Scientist: The target is the molybdopterin-guanine dinucleotide biosynthesis protein B (MobB) domain-containing protein from Aminobacterium: MAFVFSVAGLKNSGKTSLCTALIPHLKKEGLKILYIKHTHERIIPSSNTDTGKMLELKVPTVFWGEEGVRIESAKILSLSDFQYKMSYDFDLFLLEGGKELPCPKVWLGSPETCPTFVHGVVAYYNANPQGEDDKGEKDVFFKPGEELLLAKRIAYLCRQSQRGGVSLWVDGQAVPLNAFVSDFLAGGIKGMLSALKKIEHLDKDIDIHISIEKRE

The starting binder is a nanobody, numbered sequentially along its chain: QVQLVESGGGLVQAGGSLRLSCAASGSIFTILVGGWYRQAPGKERELVAAIDDNGNTEYADSVKGRFTISRDNAKNTVYLQMNSLKPEDTAVYYCNFEVLEYGGGREELYRYWGKGTPVTVSS

Modelled complex:
């Protein structure tokens, strides 16, 4: 399951610049990264474009060209939806914004500028702390130019989140599992699969999808 | 539980060279990032150079081409080779390590600072 890490802060705090500086370092860690910009602003193209016209009709749209692909949808997705649909291809979702979302984050600014509804802050960037006092706290501070250090911390957190276990999703929603339930499911599923002669590589990541027919 | 010891500072004439060393000792650990910072009187502490466990490096613009950071993992030591020194390089130099410590079936990230080693570059 892809690890989600947010670069959060107030408007014009430098979130995009920090993401741009982090990405090269995170790639050097061997991470496959999806960049996600979270915004409350309108993002749907003008209706006078071909794809804008299709999106007005509420049809997901693909612009397929030789240089690449642009995928557009007016469908609202949750963070869990992104994780469910895209984790297979990526190790890390680098999220710009989303200060209200329940994920680990770096806050751009001092702890005092961080609203009380923001949770999951593991580090601060471009804060102005008093030098000696910040050493005695559990919070971690980074200055501009220290993006290598912050990237190493993000990569560490990403790897720690991916140390074994089971991810369970029901109807696109993540189901929290404690260590006992996770081990029980992993052992049970691997035990059942190991009884089948045509299945190999049970030491690799295993993905299982079960489609349930609609009731009625 | 990890201690850092800096060495190699001192007085040098402009254009000269110095080599700083920072050795880490203590519990079982891995140095994830080794860095050198400096602080001149009346100024804020600034990052000079950093090297990670894969050998990737970062340098402050003011020292690029003159300073080289390196590490010896067998000795848990990070070095800063300072060439073509200028009076502006005069500062107290601090090493800072970001360390993974292992104990009690856990690994945790810590930051450790050295006590500092003075470097004076005379004109």
């Amino acid at each position: 399951m892809a690890f989600v890490f947010s670069v959060a802060g107030l408007k014009n705090s430098g979130k995009t610049s920090l993401c741009t500086a982090l990405i090269p370092h995170l790639k050097k860690e061997g991470l496959k990264i999806l960049y996600i910009k979270h915004t409350h602003e309108r993002i749907i193209p003008s209706s006078n474009t071909d794809t804008g016209k299709m999106l007005e009709l509420k049809v997901p749209t693909v612009f397929w060209g030789e240089e690449g692909v642009r995928i557009e949808s007016a469908k609202i997705l949750s963070l869990s939806d992104f994780q469910y649909k895209m984790s297979y291809d990526f190790d890390l979702f680098l999220l710009e914004g989303g200060k209200e979302l329940p994920c680990p984050k770096v806050w751009l600014g001092s702890p005092e500028t961080c609203p009380t509804f923001v949770h999951g802050v593991v580090a601060y960037y471009n804060a102005n702390p008093q030098g000696e006092d910040d050493k005695g706290e559990k919070d971690v501070f980074f200055k501009p130019g220290e993006e290598l250090l912050l990237a190493k911390r993000i990569a560490y957190l990403c790897r720690q989140s991916q140390r074994g276990g089971v991810s369970l999703w029901v109807d696109g929603q993540a189901v929290p599992l404690n260590a006992f339930v996770s081990d029980f499911l992993a052992g049970g599923i691997k035990g059942m699969l190991s009884a089948l002669k045509k299945i190999e590589h049970l030491d690799k990541d295993i993905d299982i999808h079960i489609s349930i027919e609609k009731r009625e | 539980q990890v201690q850092l010891v800096e060495s190699g500072g001192g007085l040098v004439q402009a254009g000269g060279s110095l080599r700083l060393s920072c050795a880490a000792s203590g519990s079982i650990f891995t140095i994830l990032v080794g860095g050198w910072y400096r602080q001149a009187p009346g100024k804020e502490r600034e990052l000079v150079a950093a090297i990670d466990d894969n050998g990737n490096t970062e340098y402050a613009d003011s020292v690029k081409g003159r300073f080289t950071i390196s590490r010896d993992n067998a000795k848990n030591t990070v070095y800063l080779q300072m060439n073509s020194l200028k009076p502006e390089d005069t500062a107290v130099y601090y090493c800072n390590f970001e360390v993974l410590e292992y104990g009690g079936g856990r690994e945790e990230l810590y930051r450790y600072w050295g006590k500092g080693t003075p470097v004076t570059v005379s004109s």

How does it sit?

Colleague: Every structure and binding effect here comes from prediction rather than experiment. The nanobody lies against a target helix bearing L148, L149, K152, R153 and Y156. Its CDR1 and CDR2 meet the end around L148 and K152, while CDR3 covers R153 and Y156 and reaches target loop residues F141 and R163. Framework Y37 and E44 meet target E146 and K143.

Scientist: Would L109Y, in CDR3, be a step backward?

Colleague: No, the prediction is more like standing still. L109 packs against target R153 and Y156, whereas tyrosine keeps only R153. Binder E98 trades its salt bridge to R153 for contact with target L149. We keep the starting design.

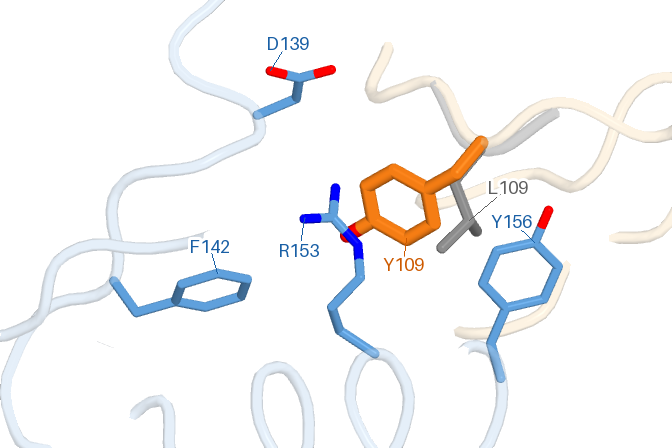
L109Y near target R153 and Y156, with the old side chain gray, the new one orange and target residues blue. These views use one predicted model apiece and draw its polar contacts as dashes; the description keeps to bonds found in a majority of the models.

Scientist: Could E98A/L109R/R111A, all in CDR3, boost binding?

Colleague: No, it is predicted to reduce binding sharply, and no reliable pose emerges. It removes the side chains that pair with target R153, pack against Y156 and hydrogen-bond to the F141 backbone, so blame is hard to assign.

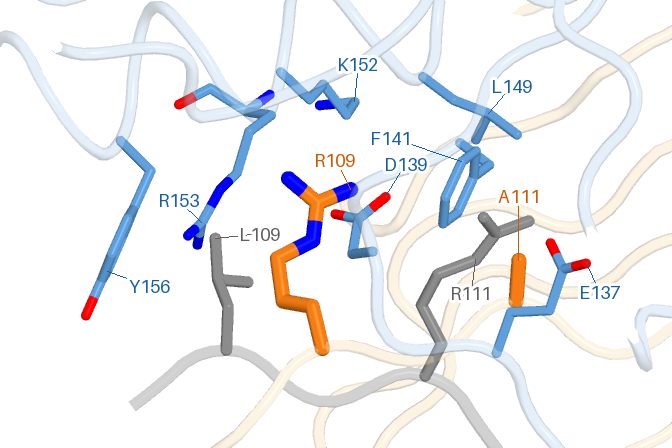
L109R and R111A with target F141, R153 and Y156.

Scientist: Does N54T/N56D/L100I favour or disfavour binding?

Colleague: Neither, by prediction. The two CDR2 positions only graze the target, around K28 and K152. In CDR3, isoleucine rests on target Y156 as leucine does, and E107 gains contact with target Q160. We keep none of it.

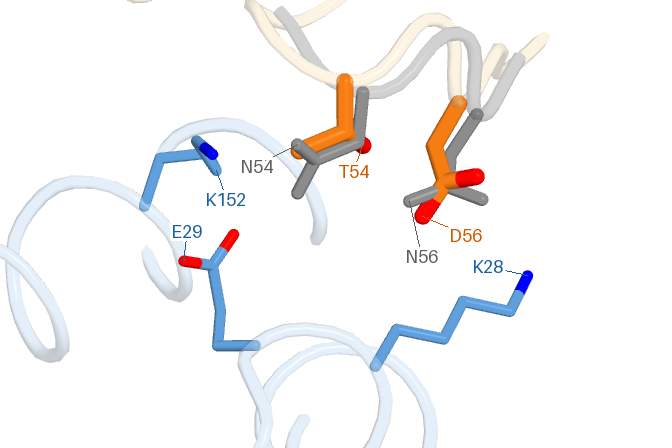
N54T and N56D with target K28, E29 and K152.

Scientist: How does R111H affect the favourability of binding?

Colleague: Predicted favourability drops steeply, with no dependable pose. Arginine hydrogen-bonds to the backbone of target F141, and the shorter, mostly neutral histidine probably cannot replace it.

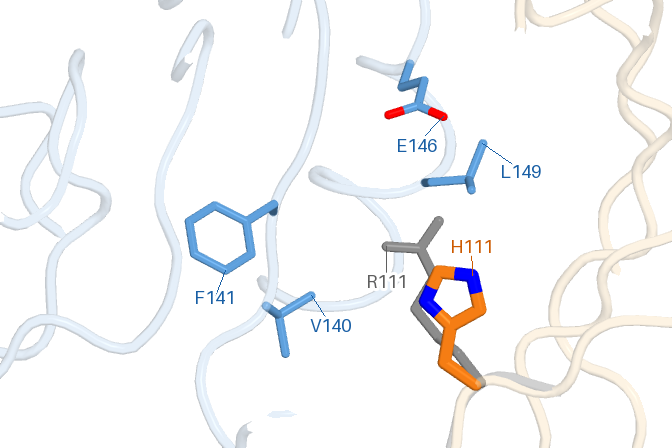
R111H laid onto the earlier pose, near target F141 and E146.

Scientist: Would L100I alone be a step backward?

Colleague: No, a predicted step forward, and it becomes the working design. Both side chains pack against target Y156, so the contacts don't explain the gain. Its earlier CDR2 companions may have masked the benefit.

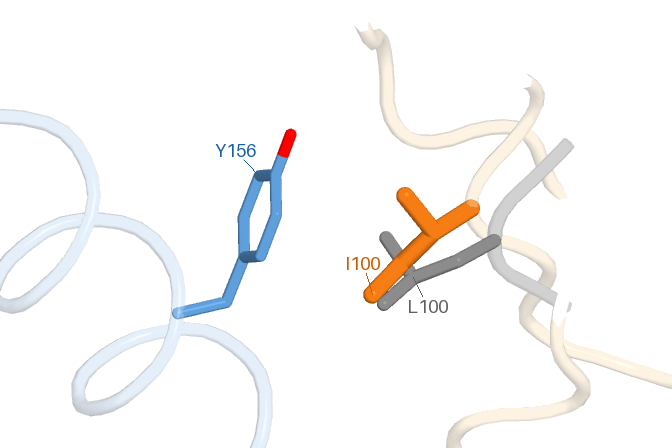
L100I beside target Y156.

Scientist: Could D52P/E107L/L109V strengthen binding?

Colleague: No, predicted binding is much weaker, with no convincing pose. D52 in CDR2 and E107 in CDR3 give up the charges that pair with target K152 and R163, and valine offers less reach toward Y156. Any of these could contribute.

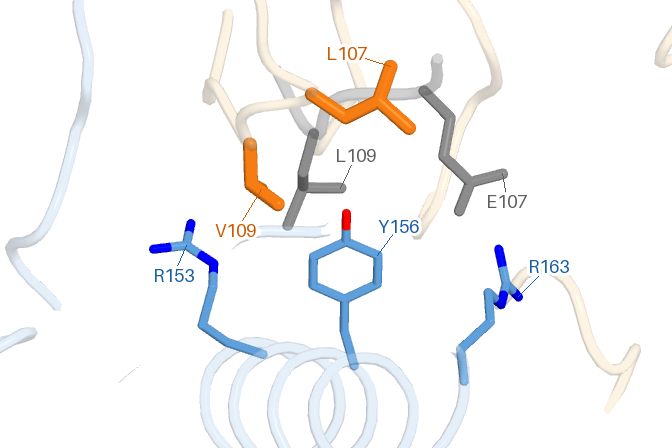
E107L and L109V with target R153, Y156 and R163.

Scientist: Does L109R by itself favour or disfavour binding?

Colleague: It strongly disfavours predicted binding, leaving no trustworthy pose. Leucine lies against target R153 and Y156, and a positive charge so near R153 is plausibly repelled.

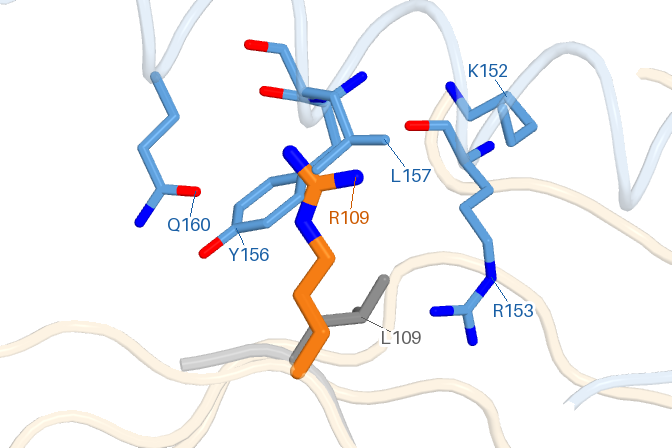
L109R laid onto the earlier pose, near target R153 and Y156.

Scientist: How does E98Y/Y110L, in CDR3, affect favourability?

Colleague: It goes up in the prediction, and this becomes the working design. Y98 gives up the salt bridge to target R153 but spreads across F142, L149, K152 and R153. L110 just brushes target D139, where tyrosine makes no lasting contact. The pose shifts, bringing binder V33 to target L148 and R111 to D139. The ring probably suits those greasy side chains and long basic stems, though neither edit is isolated.

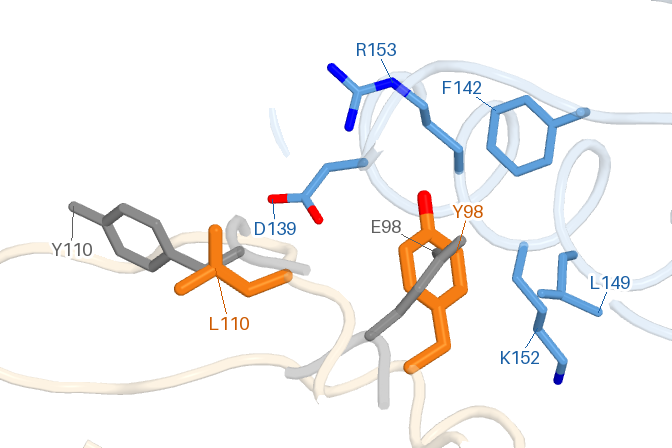
E98Y and Y110L with target D139, F142, L149, K152 and R153.

Scientist: Would L109S/L110A be a step backward?

Colleague: Yes, predicted binding worsens. Serine hydrogen-bonds to target R153 but loses leucine's packing there and on Y156, while A110 still only grazes target D139. Binder Y98 also loses target F142 and L149. New polar contacts seem not to repay the lost packing.

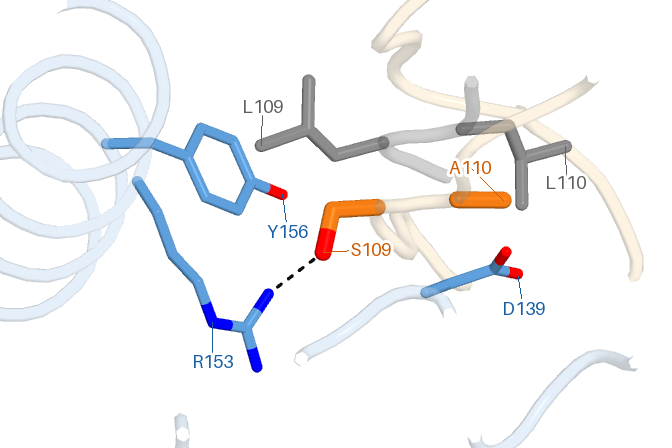
L109S and L110A with target D139, R153 and Y156.

Scientist: Could N54D/Y98L/L110D boost binding?

Colleague: No, a large reduction is predicted. D54 and D110 form salt bridges with target K152 and K138, but D54 also sits near the target's negative E29. L98 only skims the patch that tyrosine covers, which may outweigh the new bridges.

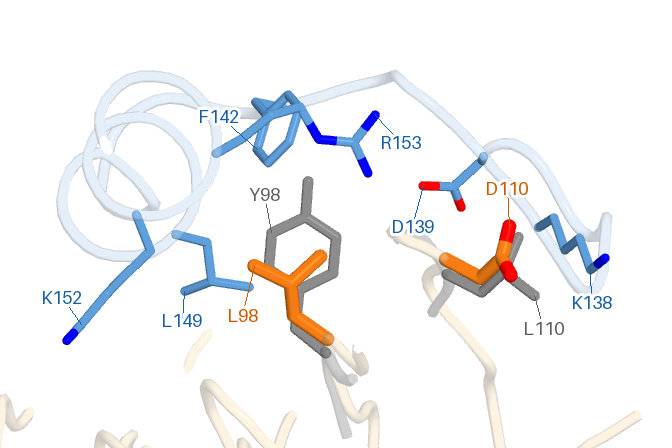
Y98L and L110D with target K138, F142, L149 and R153.

Scientist: Does E108L, in CDR3, favour or disfavour binding?

Colleague: The prediction says neither. Glutamate only brushes target Y156 and leucine finds no stable partner, so little is at stake. The working design stands.

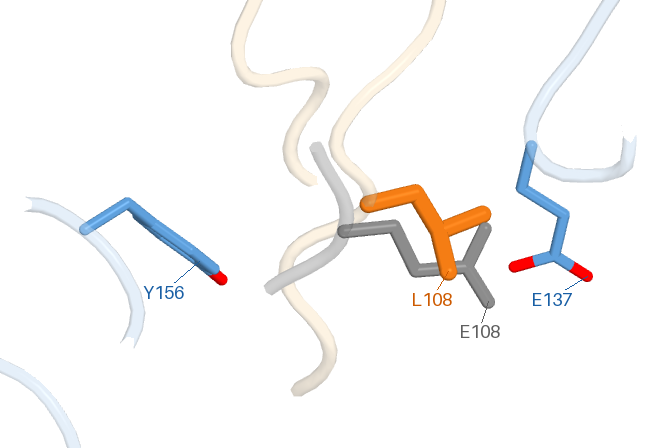
E108L with target E137 and Y156.

Scientist: How does A50L/N96H/Y112R affect favourability?

Colleague: Predicted favourability rises, and all three enter the working design. L50 in CDR2 now packs against target L148 and L149, and H96 in CDR3 against L149, where the smaller originals hardly reach. Position 112 stays clear of the target. Binder Y98 and the L109 backbone gain hydrogen bonds to target R153, while E58 leaves L148. Better cover of the leucines is a plausible cause, but the credit cannot be divided.

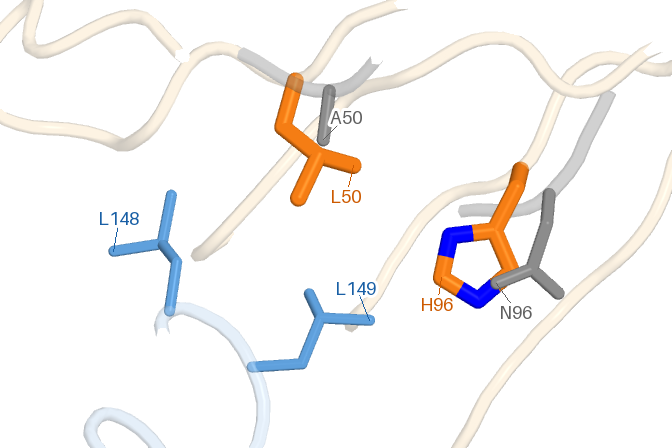
A50L and N96H with target L148 and L149.

Scientist: Would Y98D/L109R be a step backward?

Colleague: Yes, modelled binding worsens. D98 keeps only target L149, losing F142, K152 and the hydrogen bond to R153. R109 still packs against target R153 and Y156, but puts like charges together. Both changes may cost something.

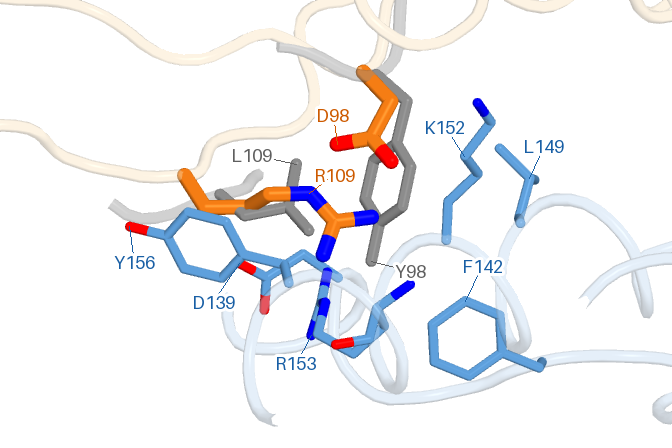
Y98D and L109R with target F142, L149, R153 and Y156.

Scientist: Could E58Q, in CDR2, boost binding?

Colleague: No, binding is expected to stay level. Contact with target H25 gives way to a hydrogen bond with the G145 backbone, apparently an even trade. We keep E58.

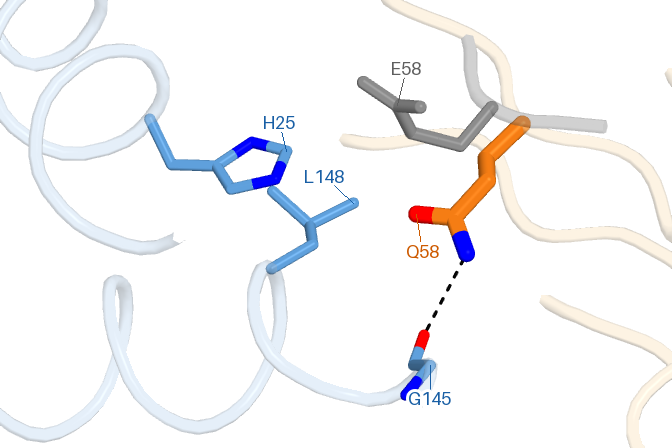
E58Q with target H25, G145 and L148.

Scientist: Does D52E/E107N/L109W favour or disfavour binding?

Colleague: It heavily disfavours predicted binding. E52 preserves aspartate's contacts, but N107 loses the salt bridge to target R163 and the hydrogen bond to Q160. W109 still covers target R153 and Y156, yet the pose shifts, separating binder Y37 from target E146 and L50 from L148. Tryptophan's bulk may contribute to that shift.

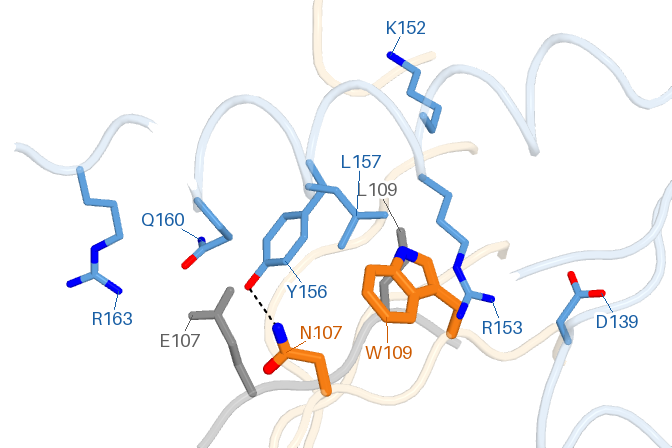
E107N and L109W with target R153, Y156, Q160 and R163.

Scientist: How does R111T affect favourability?

Colleague: It goes down in the prediction. In the working design, R111 packs against target D139, hydrogen-bonds to the F141 backbone and forms a salt bridge with E146. T111 has only a backbone hydrogen bond to target E137, and binder Y98 and L109 lose their hydrogen bonds to R153. Arginine's reach and charge both seem useful.

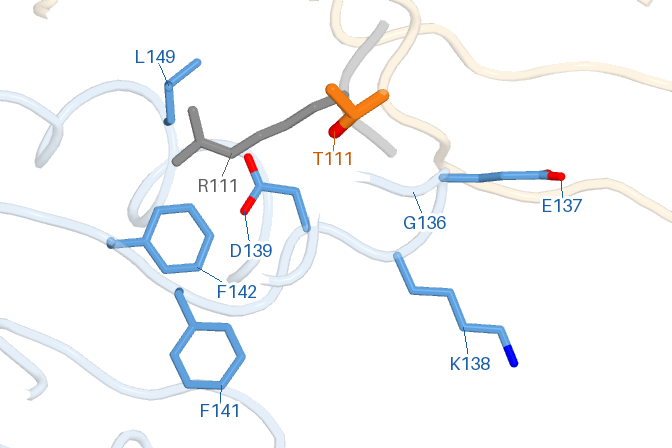
R111T with target E137, D139 and F141.

Scientist: Would I100L/R111W be a step backward?

Colleague: Yes, predicted binding weakens. L100 still rests on target Y156, but reverses an earlier gain. W111 packs against target K138, D139, F142 and L149, at the expense of arginine's bonds to F141 and E146. Broader packing does not rescue the pair.

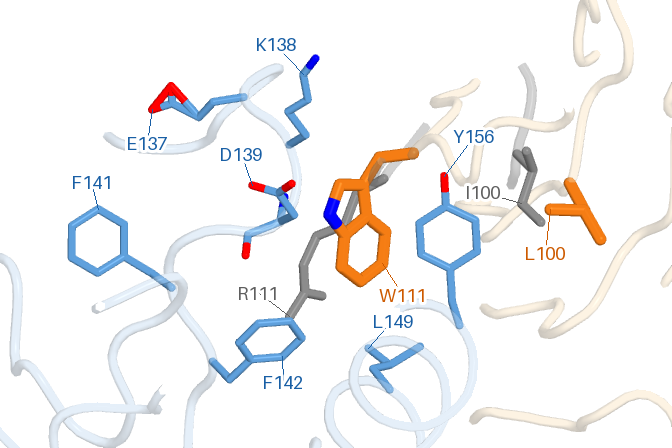
I100L and R111W with target D139, F142, L149 and Y156.

Scientist: Could L32Q/V33M/D53Q boost binding?

Colleague: No, it is expected to reduce binding. In CDR1, position 32 remains marginal and M33 adds target L148 to valine's contacts with L149 and K152. In CDR2, Q53 escapes the like charge of target E29 but trades its salt bridge to K152 for a hydrogen bond. That trade may be the cost, though it isn't isolated.

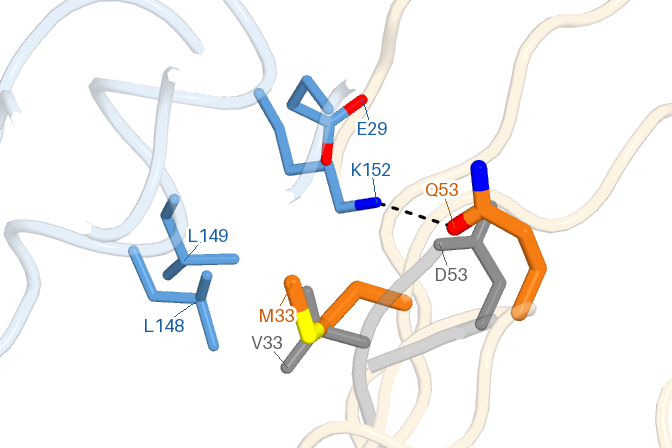
V33M and D53Q with target E29, L148, L149 and K152.

Scientist: Which design is best overall?

Colleague: The one carrying A50L/N96H/E98Y/L100I/Y110L/Y112R, which has a confidently modelled interface and is predicted to bind far better than the start: QVQLVESGGGLVQAGGSLRLSCAASGSIFTILVGGWYRQAPGKERELVALIDDNGNTEYADSVKGRFTISRDNAKNTVYLQMNSLKPEDTAVYYCHFYVIEYGGGREELLRRWGKGTPVTVSS

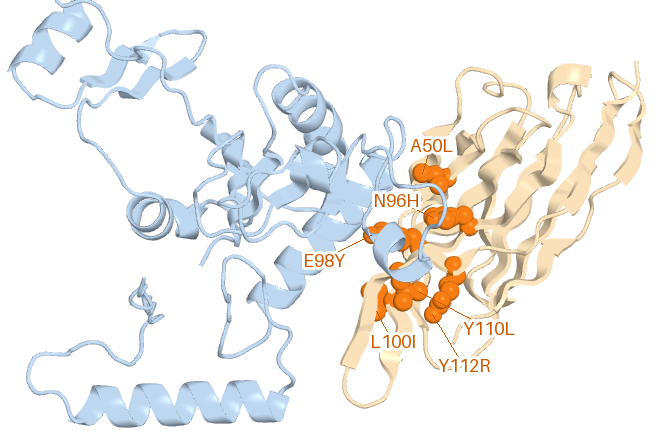
The final complex, with the target pale blue, the binder pale orange and side chains that differ from the start as orange spheres.

Scientist: So what does this target want from a binder?

Colleague: The predictions favour close packing along its helix: binder V33, L50 and H96 over the target's L148/L149 patch, an aromatic Y98 spanning target F142 to R153, and the aliphatic I100 and L109 on target Y156. Around that, they favour complementary polar groups: binder D52 and D53 for target K152, E107 for R163, Y37 for E146, and a long, positive R111 for E146 and the F141 backbone. Binder positions 58 and 108 tolerate the changes tried.

They argue against replacing R111 or putting a positive charge at binder position 109, beside target R153. With less certainty, since those edits come in groups, they also disfavour shrinking Y98 or L109 and neutralising the binder's acids at 52, 53 and 107.